# Side-chain changes in a minibinder for a peptidase A2 domain-containing protein

The target was a bacterial peptidase A2 domain-containing protein.

Target sequence: MTVTQFDEKQWPDLTAFRNACLNEHINEMQRISDLAHHWYENENPKGIEMSELAKVFQAQHYAAENNLQALKTVIKDHPWTINYPWTAQRWLPITQAAYAHGDRTMINFLLDSGADPTLLVGPPDDLCNLCDMARHGGHNNLASELESIVDKRDTNA

Starting binder sequence: MKTELEEMKENLKFMVRKVFPDKEVAEELSELVDKMNEEQADNFFLFLSELLSDIMYYRFFRR

Folding the sequences together gives this model.
Amino acid sequence: MTVTQFDEKQWPDLTAFRNACLNEHINEMQRISDLAHHWYENENPKGIEMSELAKVFQAQHYAAENNLQALKTVIKDHPWTINYPWTAQRWLPITQAAYAHGDRTMINFLLDSGADPTLLVGPPDDLCNLCDMARHGGHNNLASELESIVDKRDTNA
Amino acid sequence: MKTELEEMKENLKFMVRKVFPDKEVAEELSELVDKMNEEQADNFFLFLSELLSDIMYYRFFRR
Repeated sequence: MTVTQFDEKQWPDLTAFRNACLNEHINEMQRISDLAHHWYENENPKGIEMSELAKVFQAQHYAAENNLQALKTVIKDHPWTINYPWTAQRWLPITQAAYAHGDRTMINFLLDSGADPTLLVGPPDDLCNLCDMARHGGHNNLASELESIVDKRDTNA
Repeated sequence: MKTELEEMKENLKFMVRKVFPDKEVAEELSELVDKMNEEQADNFFLFLSELLSDIMYYRFFRR
């Protein structure tokens, strides 16, 4: 059948997983599963394989952890990941970095690598720009510095 | 740094530890990840990615 369904028979110990979700107050497992598969099938830039999507996550992860060395390796081998959205909320490596730590060396590396500072992230009815993400992470000085390159509303399209 | 499946499993275990802070639970789920084939890992990756993203959004922006 499809991989979009949370099939209890495919998992060796779903009791442990279900209990872990309940302890974290994650009450909408089916909604999350449906959202993930809808995004993958209909909204992710089309045709990407799962092994390639793993590289998308790695770019996000290394940017968030401020691991510049590992990030450089991922971007060198997979430069397309720099602006490829992760999940239905469209996180980007640069928004991960701005939120998590705001390190200028990492931010500048991402910009120099082609990260588009004008892309919006978040759910469709609560979109955030790069400055918003820096502020959410508590990095207000970074947010102020970025305002000149971030266009919260682009009417010249 | 090895096969694509081994790399995927490392990514999954990292996500499991981010989503589930109880170390005993995270270790149990990590052992489940080790037993997965490619199809199971792919399905779990999609689910965990969206779950982690949802947690990041709601825990940090909207309490």

All structures and binding changes described here were computed predictions, not measurements.

## L46->K, L51->F and F61->M

Applied to the starting binder, L46->K, L51->F and F61->M were predicted to be damaging. Binder L46 had rested against target Y40 and M50, L51 against target I26 and I32, and F61 against target Y99, M133 and H136. The variant could not be placed reliably, so its contacts were unknown, but a charged lysine may have suited the first, largely nonpolar patch poorly.

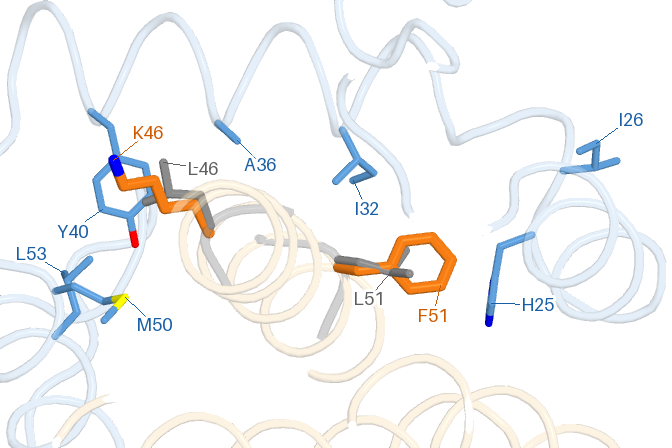
L46->K and L51->F, with old side chains gray, new ones orange and target residues, including I26, I32, Y40 and M50, blue. Each close-up shows one of several predicted models, with close polar atoms joined by dashes; a bond that most other predictions lack is treated as absent in the text.

## N11->I, S53->V and Y57->Q

The combination of N11->I, S53->V and Y57->Q was predicted to be severely deleterious. In the starting design, binder N11 lay against target F57, while S53 hydrogen-bonded to target T87, Q89 and W91, and Y57 to target D126. No dependable complex emerged, perhaps because valine lacks serine's hydroxyl and glutamine lacks tyrosine's reach and flat packing surface.

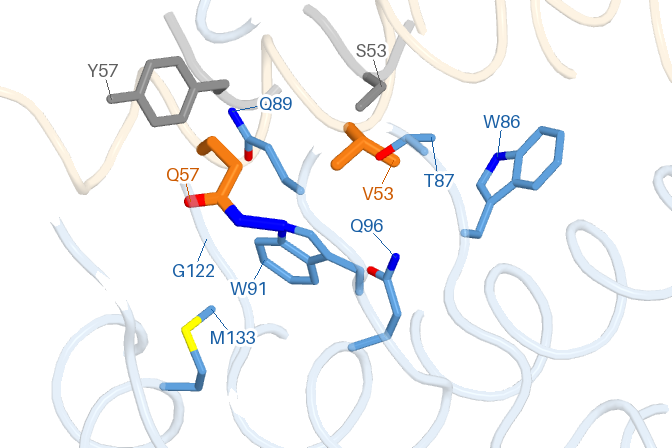
Y57->Q and S53->V with target T87, Q89 and W91.

## Q40->L, S53->H and Y57->M

A variant carrying Q40->L, S53->H and Y57->M was predicted to be very harmful. Its position on the target was uncertain. Leucine could not reproduce binder Q40's hydrogen bond to the backbone of target Q10, nor methionine the bond to target D126, and histidine may have been too bulky for the serine site.

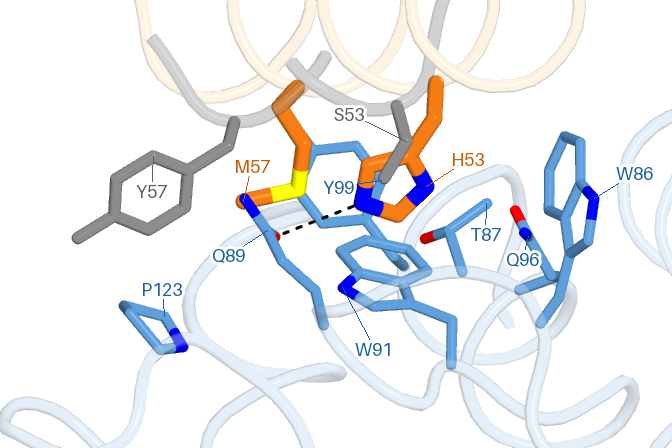
S53->H and Y57->M with target T87, Q89, W91 and P123.

## F44->W and S49->A

Together, F44->W and S49->A were predicted to be deleterious. Binder F44 had contacted target W11 and F17; tryptophan kept F17 but exchanged W11 for F6 and L14. Alanine, like serine, touched target W86. Elsewhere, binder V25, L52 and M56 lost their contacts with target A20, W86 and W91, respectively. These losses may have outweighed the new packing, which included binder F45 against target W86.

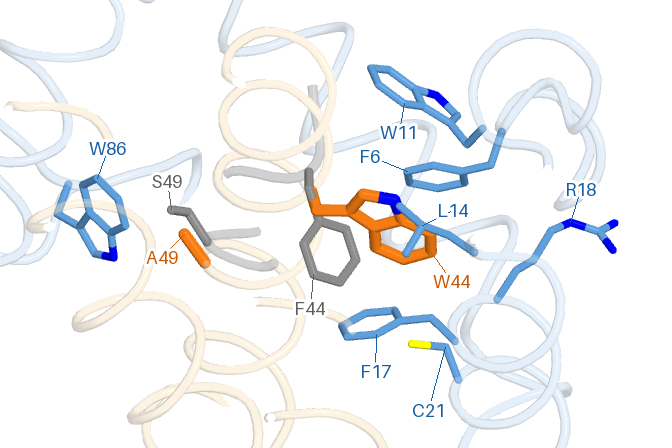
F44->W and S49->A with target F6, W11, L14, F17 and W86.

## L29->E and E50->W

The predicted effect of L29->E with E50->W was harmful. Binder L29 had leaned on target F17, while E50 fitted among target I32, L35, A36 and A88 and hydrogen-bonded to the A88 backbone. The new contacts could not be established. A charge beside F17 or an oversized ring at the glutamate site could each have been responsible.

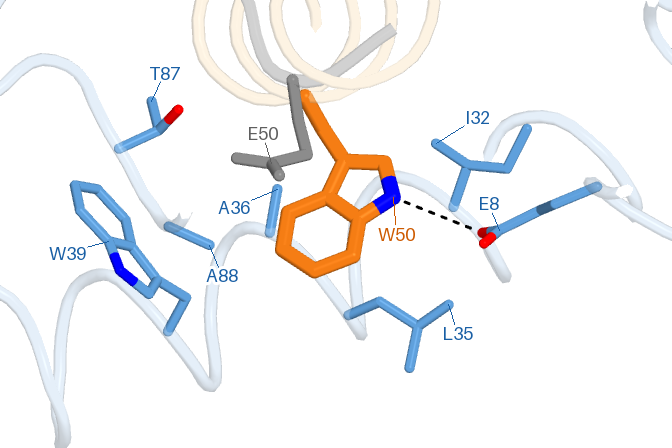
E50->W with target I32, L35, A36 and A88.

## L29->V and E50->L

At the same positions, L29->V and E50->L were predicted to be highly damaging, and no trustworthy arrangement was found. Leucine might seem a natural partner for target I32 and L35, but its side chain cannot hydrogen-bond to the A88 backbone. The shorter valine may also have fallen short of target F17.

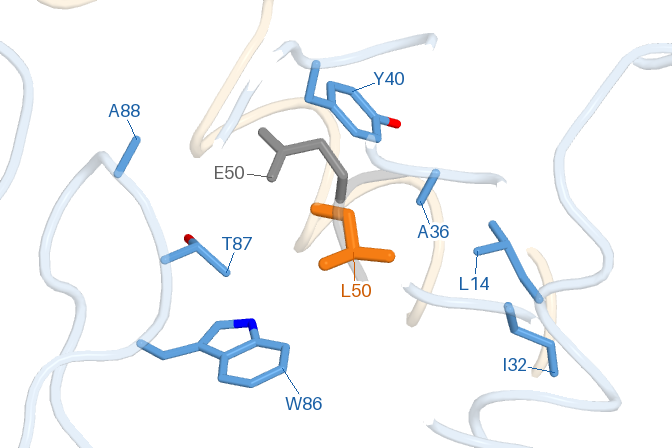
E50->L with target I32, A36, T87 and A88.

## E7->D, E50->K and F61->L

Introducing E7->D, E50->K and F61->L was predicted to be strongly deleterious. Binder E7 had formed a salt bridge with target K55 and a hydrogen bond with Q58, which the shorter aspartate might struggle to reach. Lysine reversed the charge at binder position 50, and leucine removed the ring beside target M133 and H136. Without a reliable complex, the cause remained open.

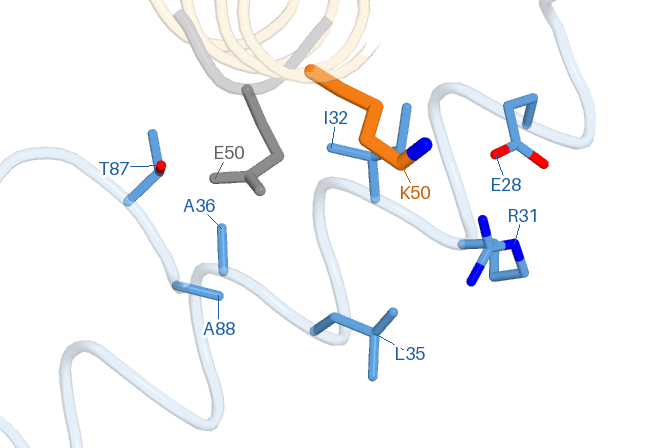
E50->K with target R31, I32, L35 and A88.

## E39->D, L46->E and F60->L

The changes E39->D, L46->E and F60->L were predicted to be very harmful. Binder E39 had no stable target contact, whereas L46 met target Y40 and M50, and F60 met target Y99. The variant's placement was unresolved, but as with lysine earlier, the result was consistent with position 46 disfavoring charge.

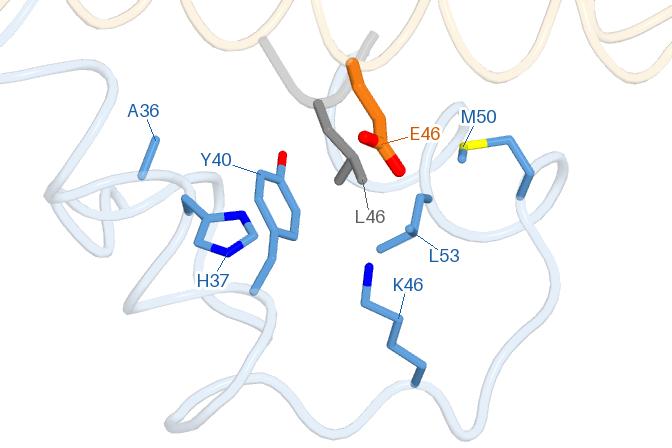
L46->E with target H37, Y40 and M50.

## M8->F, F14->P and M36->I

For M8->F, F14->P and M36->I, the predicted effect was severely damaging. Binder M8 had only grazed target M50 and A54, and M36 target W11, while F14 sat against target F57 and H61. No convincing binding geometry resulted. Proline, which interrupts helical backbone hydrogen bonding, may have distorted the binder's first helix. The starting sequence remained the best design so far.

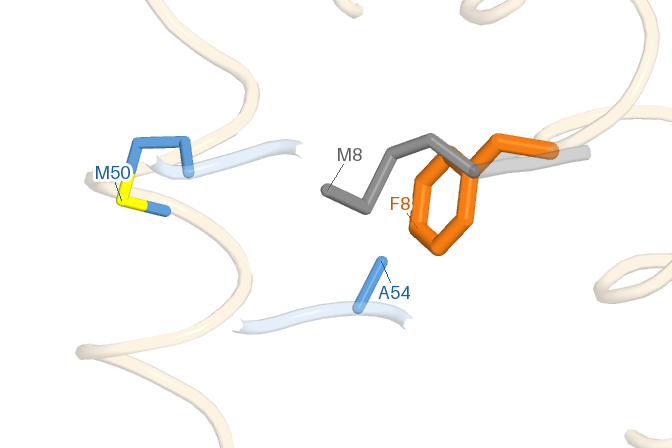
M8->F with target M50 and A54, the variant overlaid on the earlier design's pose.

## N43->F and F47->Y

The combination of N43->F and F47->Y was predicted to be advantageous. Binder N43 had touched only target V3, whereas phenylalanine spread across V3, T4, Q5, F6, W11 and H37, plausibly covering an underused, partly aromatic surface. At binder position 47, tyrosine kept target M29, I32 and S33 and traded F17 for C21. Binder N11 also gained hydrogen bonds to target Q58 and the A54 backbone. Neither change was tested alone, and both were carried forward.

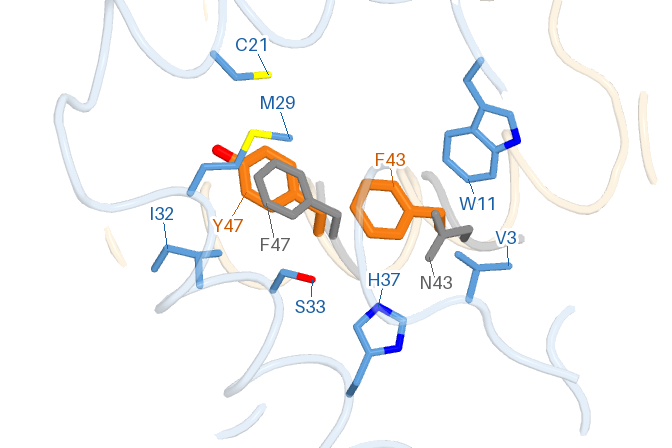
N43->F and F47->Y with target V3, W11, C21, M29, I32 and H37.

## F43->N, F60->W and F61->I

Against the updated design, F43->N, F60->W and F61->I were predicted to be harmful. The restored asparagine gave up the ring's broad contacts and merely brushed target Q10 and W11. Binder W60 scarcely reached target Y99, and I61 held none of F61's contacts with target W91, M133 and H136. Reduced packing at both ends of the binder's third helix probably contributed.

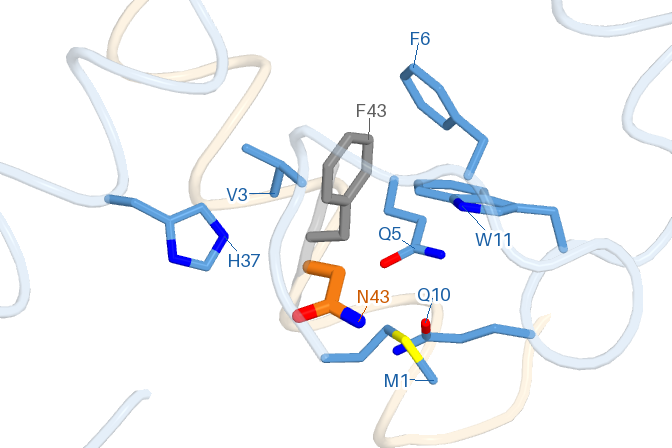
F43->N with target V3, F6, Q10, W11 and H37.

## F14->Y, F20->Q and L46->W

A variant with F14->Y, F20->Q and L46->W was predicted to be highly deleterious. Binder F14 had adjoined target F57 and H61, and F20, in a loop, had covered target A20, C21 and E24. Although the new interface was undetermined, glutamine may have sacrificed nonpolar packing, and tryptophan may have crowded the leucine site at target Y40 and M50.

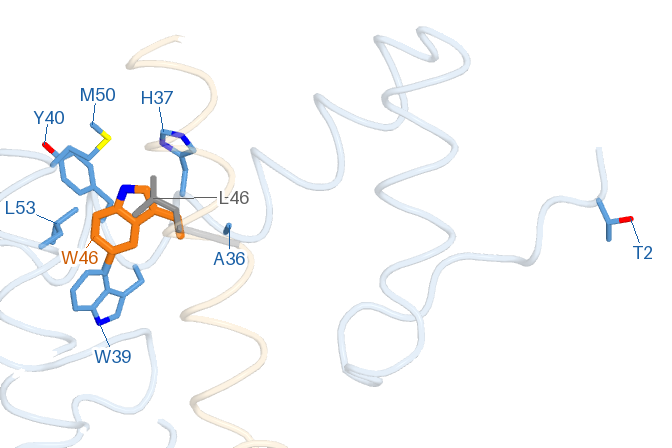
L46->W with target H37, Y40, M50 and L53.

## M15->K and D54->W

Pairing M15->K with D54->W was predicted to be very damaging. Binder M15 had contacted target F57, and D54 had formed a salt bridge with target R31 while touching I32. The variant had no well-defined placement, possibly because it added charge at a nonpolar contact and removed it from an ionic one.

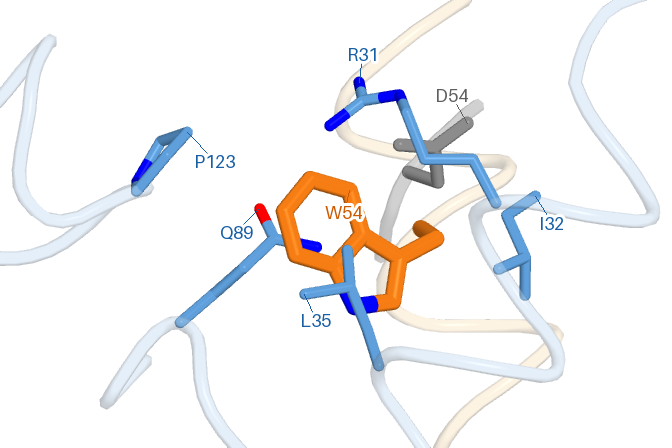
D54->W with target R31, I32 and L35.

## F14->I, D54->E and F61->I

Together, F14->I, D54->E and F61->I were predicted to be beneficial. Binder I14 retained target F57 and H61, and I61 retained target M133 and H136 but not W91, suggesting that neither position required a ring. Binder E54 preserved the salt bridge with target R31 but left I32, and binder S53 lost its hydrogen bonds to target Q89 and W91. The contacts therefore did not explain the gain. All three changes joined the best design so far, including F61->I, which had earlier appeared in a harmful combination.

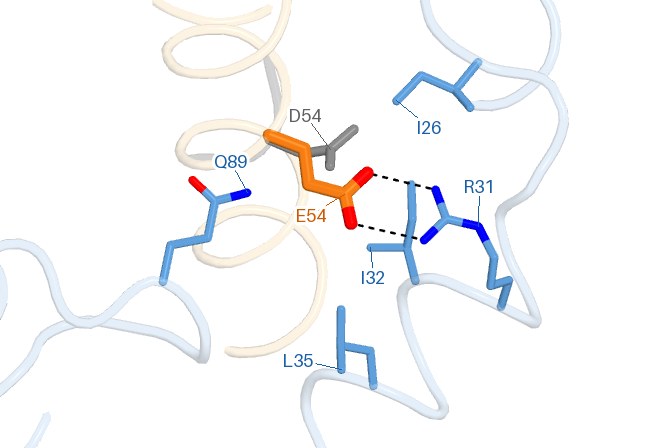
D54->E with target R31, I32 and Q89.

## Y47->M, E50->M and E54->H

The predicted effect of Y47->M, E50->M and E54->H was severely harmful. The changes removed the binder's ring against target M29, I32 and S33, its carboxylate near the target A88 backbone, and its negative charge opposite target R31. No reliable structure showed the consequences, but these neighboring interactions may have failed together.

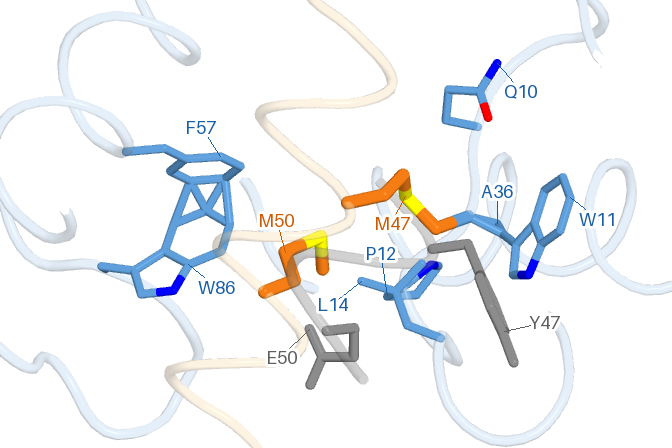
E50->M and Y47->M with target W11, L14, A36 and W86.

## K18->N and E39->W

Combining K18->N with E39->W was predicted to be deleterious. Binder K18 had formed a salt bridge with target E65, whereas asparagine found no lasting partner. At binder position 39, tryptophan exchanged target V3 for M1 and W11. Other contacts shifted, with binder L48 leaving target F17 and M56 leaving target W91. The new packing apparently did not repay these losses, and neither change was kept.

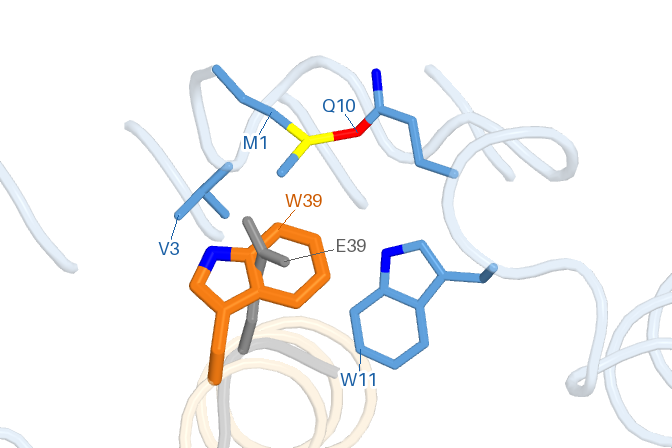
E39->W with target M1, V3, Q10 and W11.

## The resulting design and the target's preferences

The best design overall carried F14->I, N43->F, F47->Y, D54->E and F61->I. Relative to the start, this set was predicted to be highly advantageous, and its interface was modelled with confidence.

Final binder sequence: MKTELEEMKENLKIMVRKVFPDKEVAEELSELVDKMNEEQADFFFLYLSELLSEIMYYRFIRR

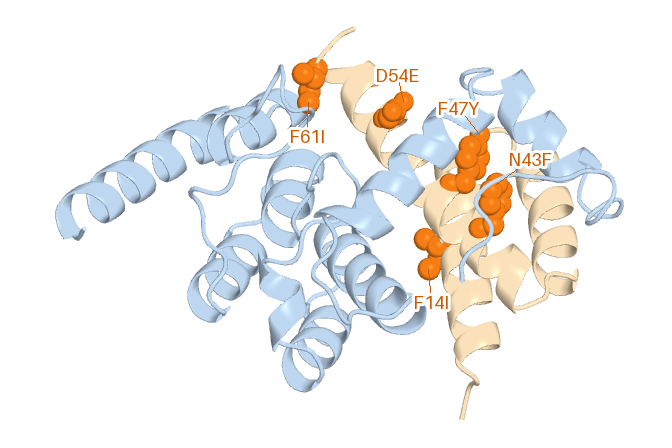
The final complex, with the target pale blue, the binder pale orange and side chains that differ from the start as orange spheres.

The predictions favored an interface carried mainly by the binder's third helix. At its center were aromatic side chains: F43 against target V3 through F6 and W11, F44 against target W11, L14 and F17, F45 against target M50, L53, A54 and F57, and Y47 against target M29, I32 and S33. A medium-sized nonpolar residue appeared to suit binder position 46, and isoleucine sufficed at 14 and 61.

Around this packing, the favored designs kept specific polar partners. Binder E7, K18 and an acidic residue at 54 paired with target K55, E65 and R31, respectively. Binder E50, S53 and Y57 hydrogen-bonded to the target's A88 backbone, T87 and D126, in that order.

The predictions argued against removing these polar groups, placing charge at nonpolar binder positions 15, 29 or 46, enlarging 44 or 46 to tryptophan, or putting proline in the first helix. Because every variant combined several changes, each positional preference remained an inference.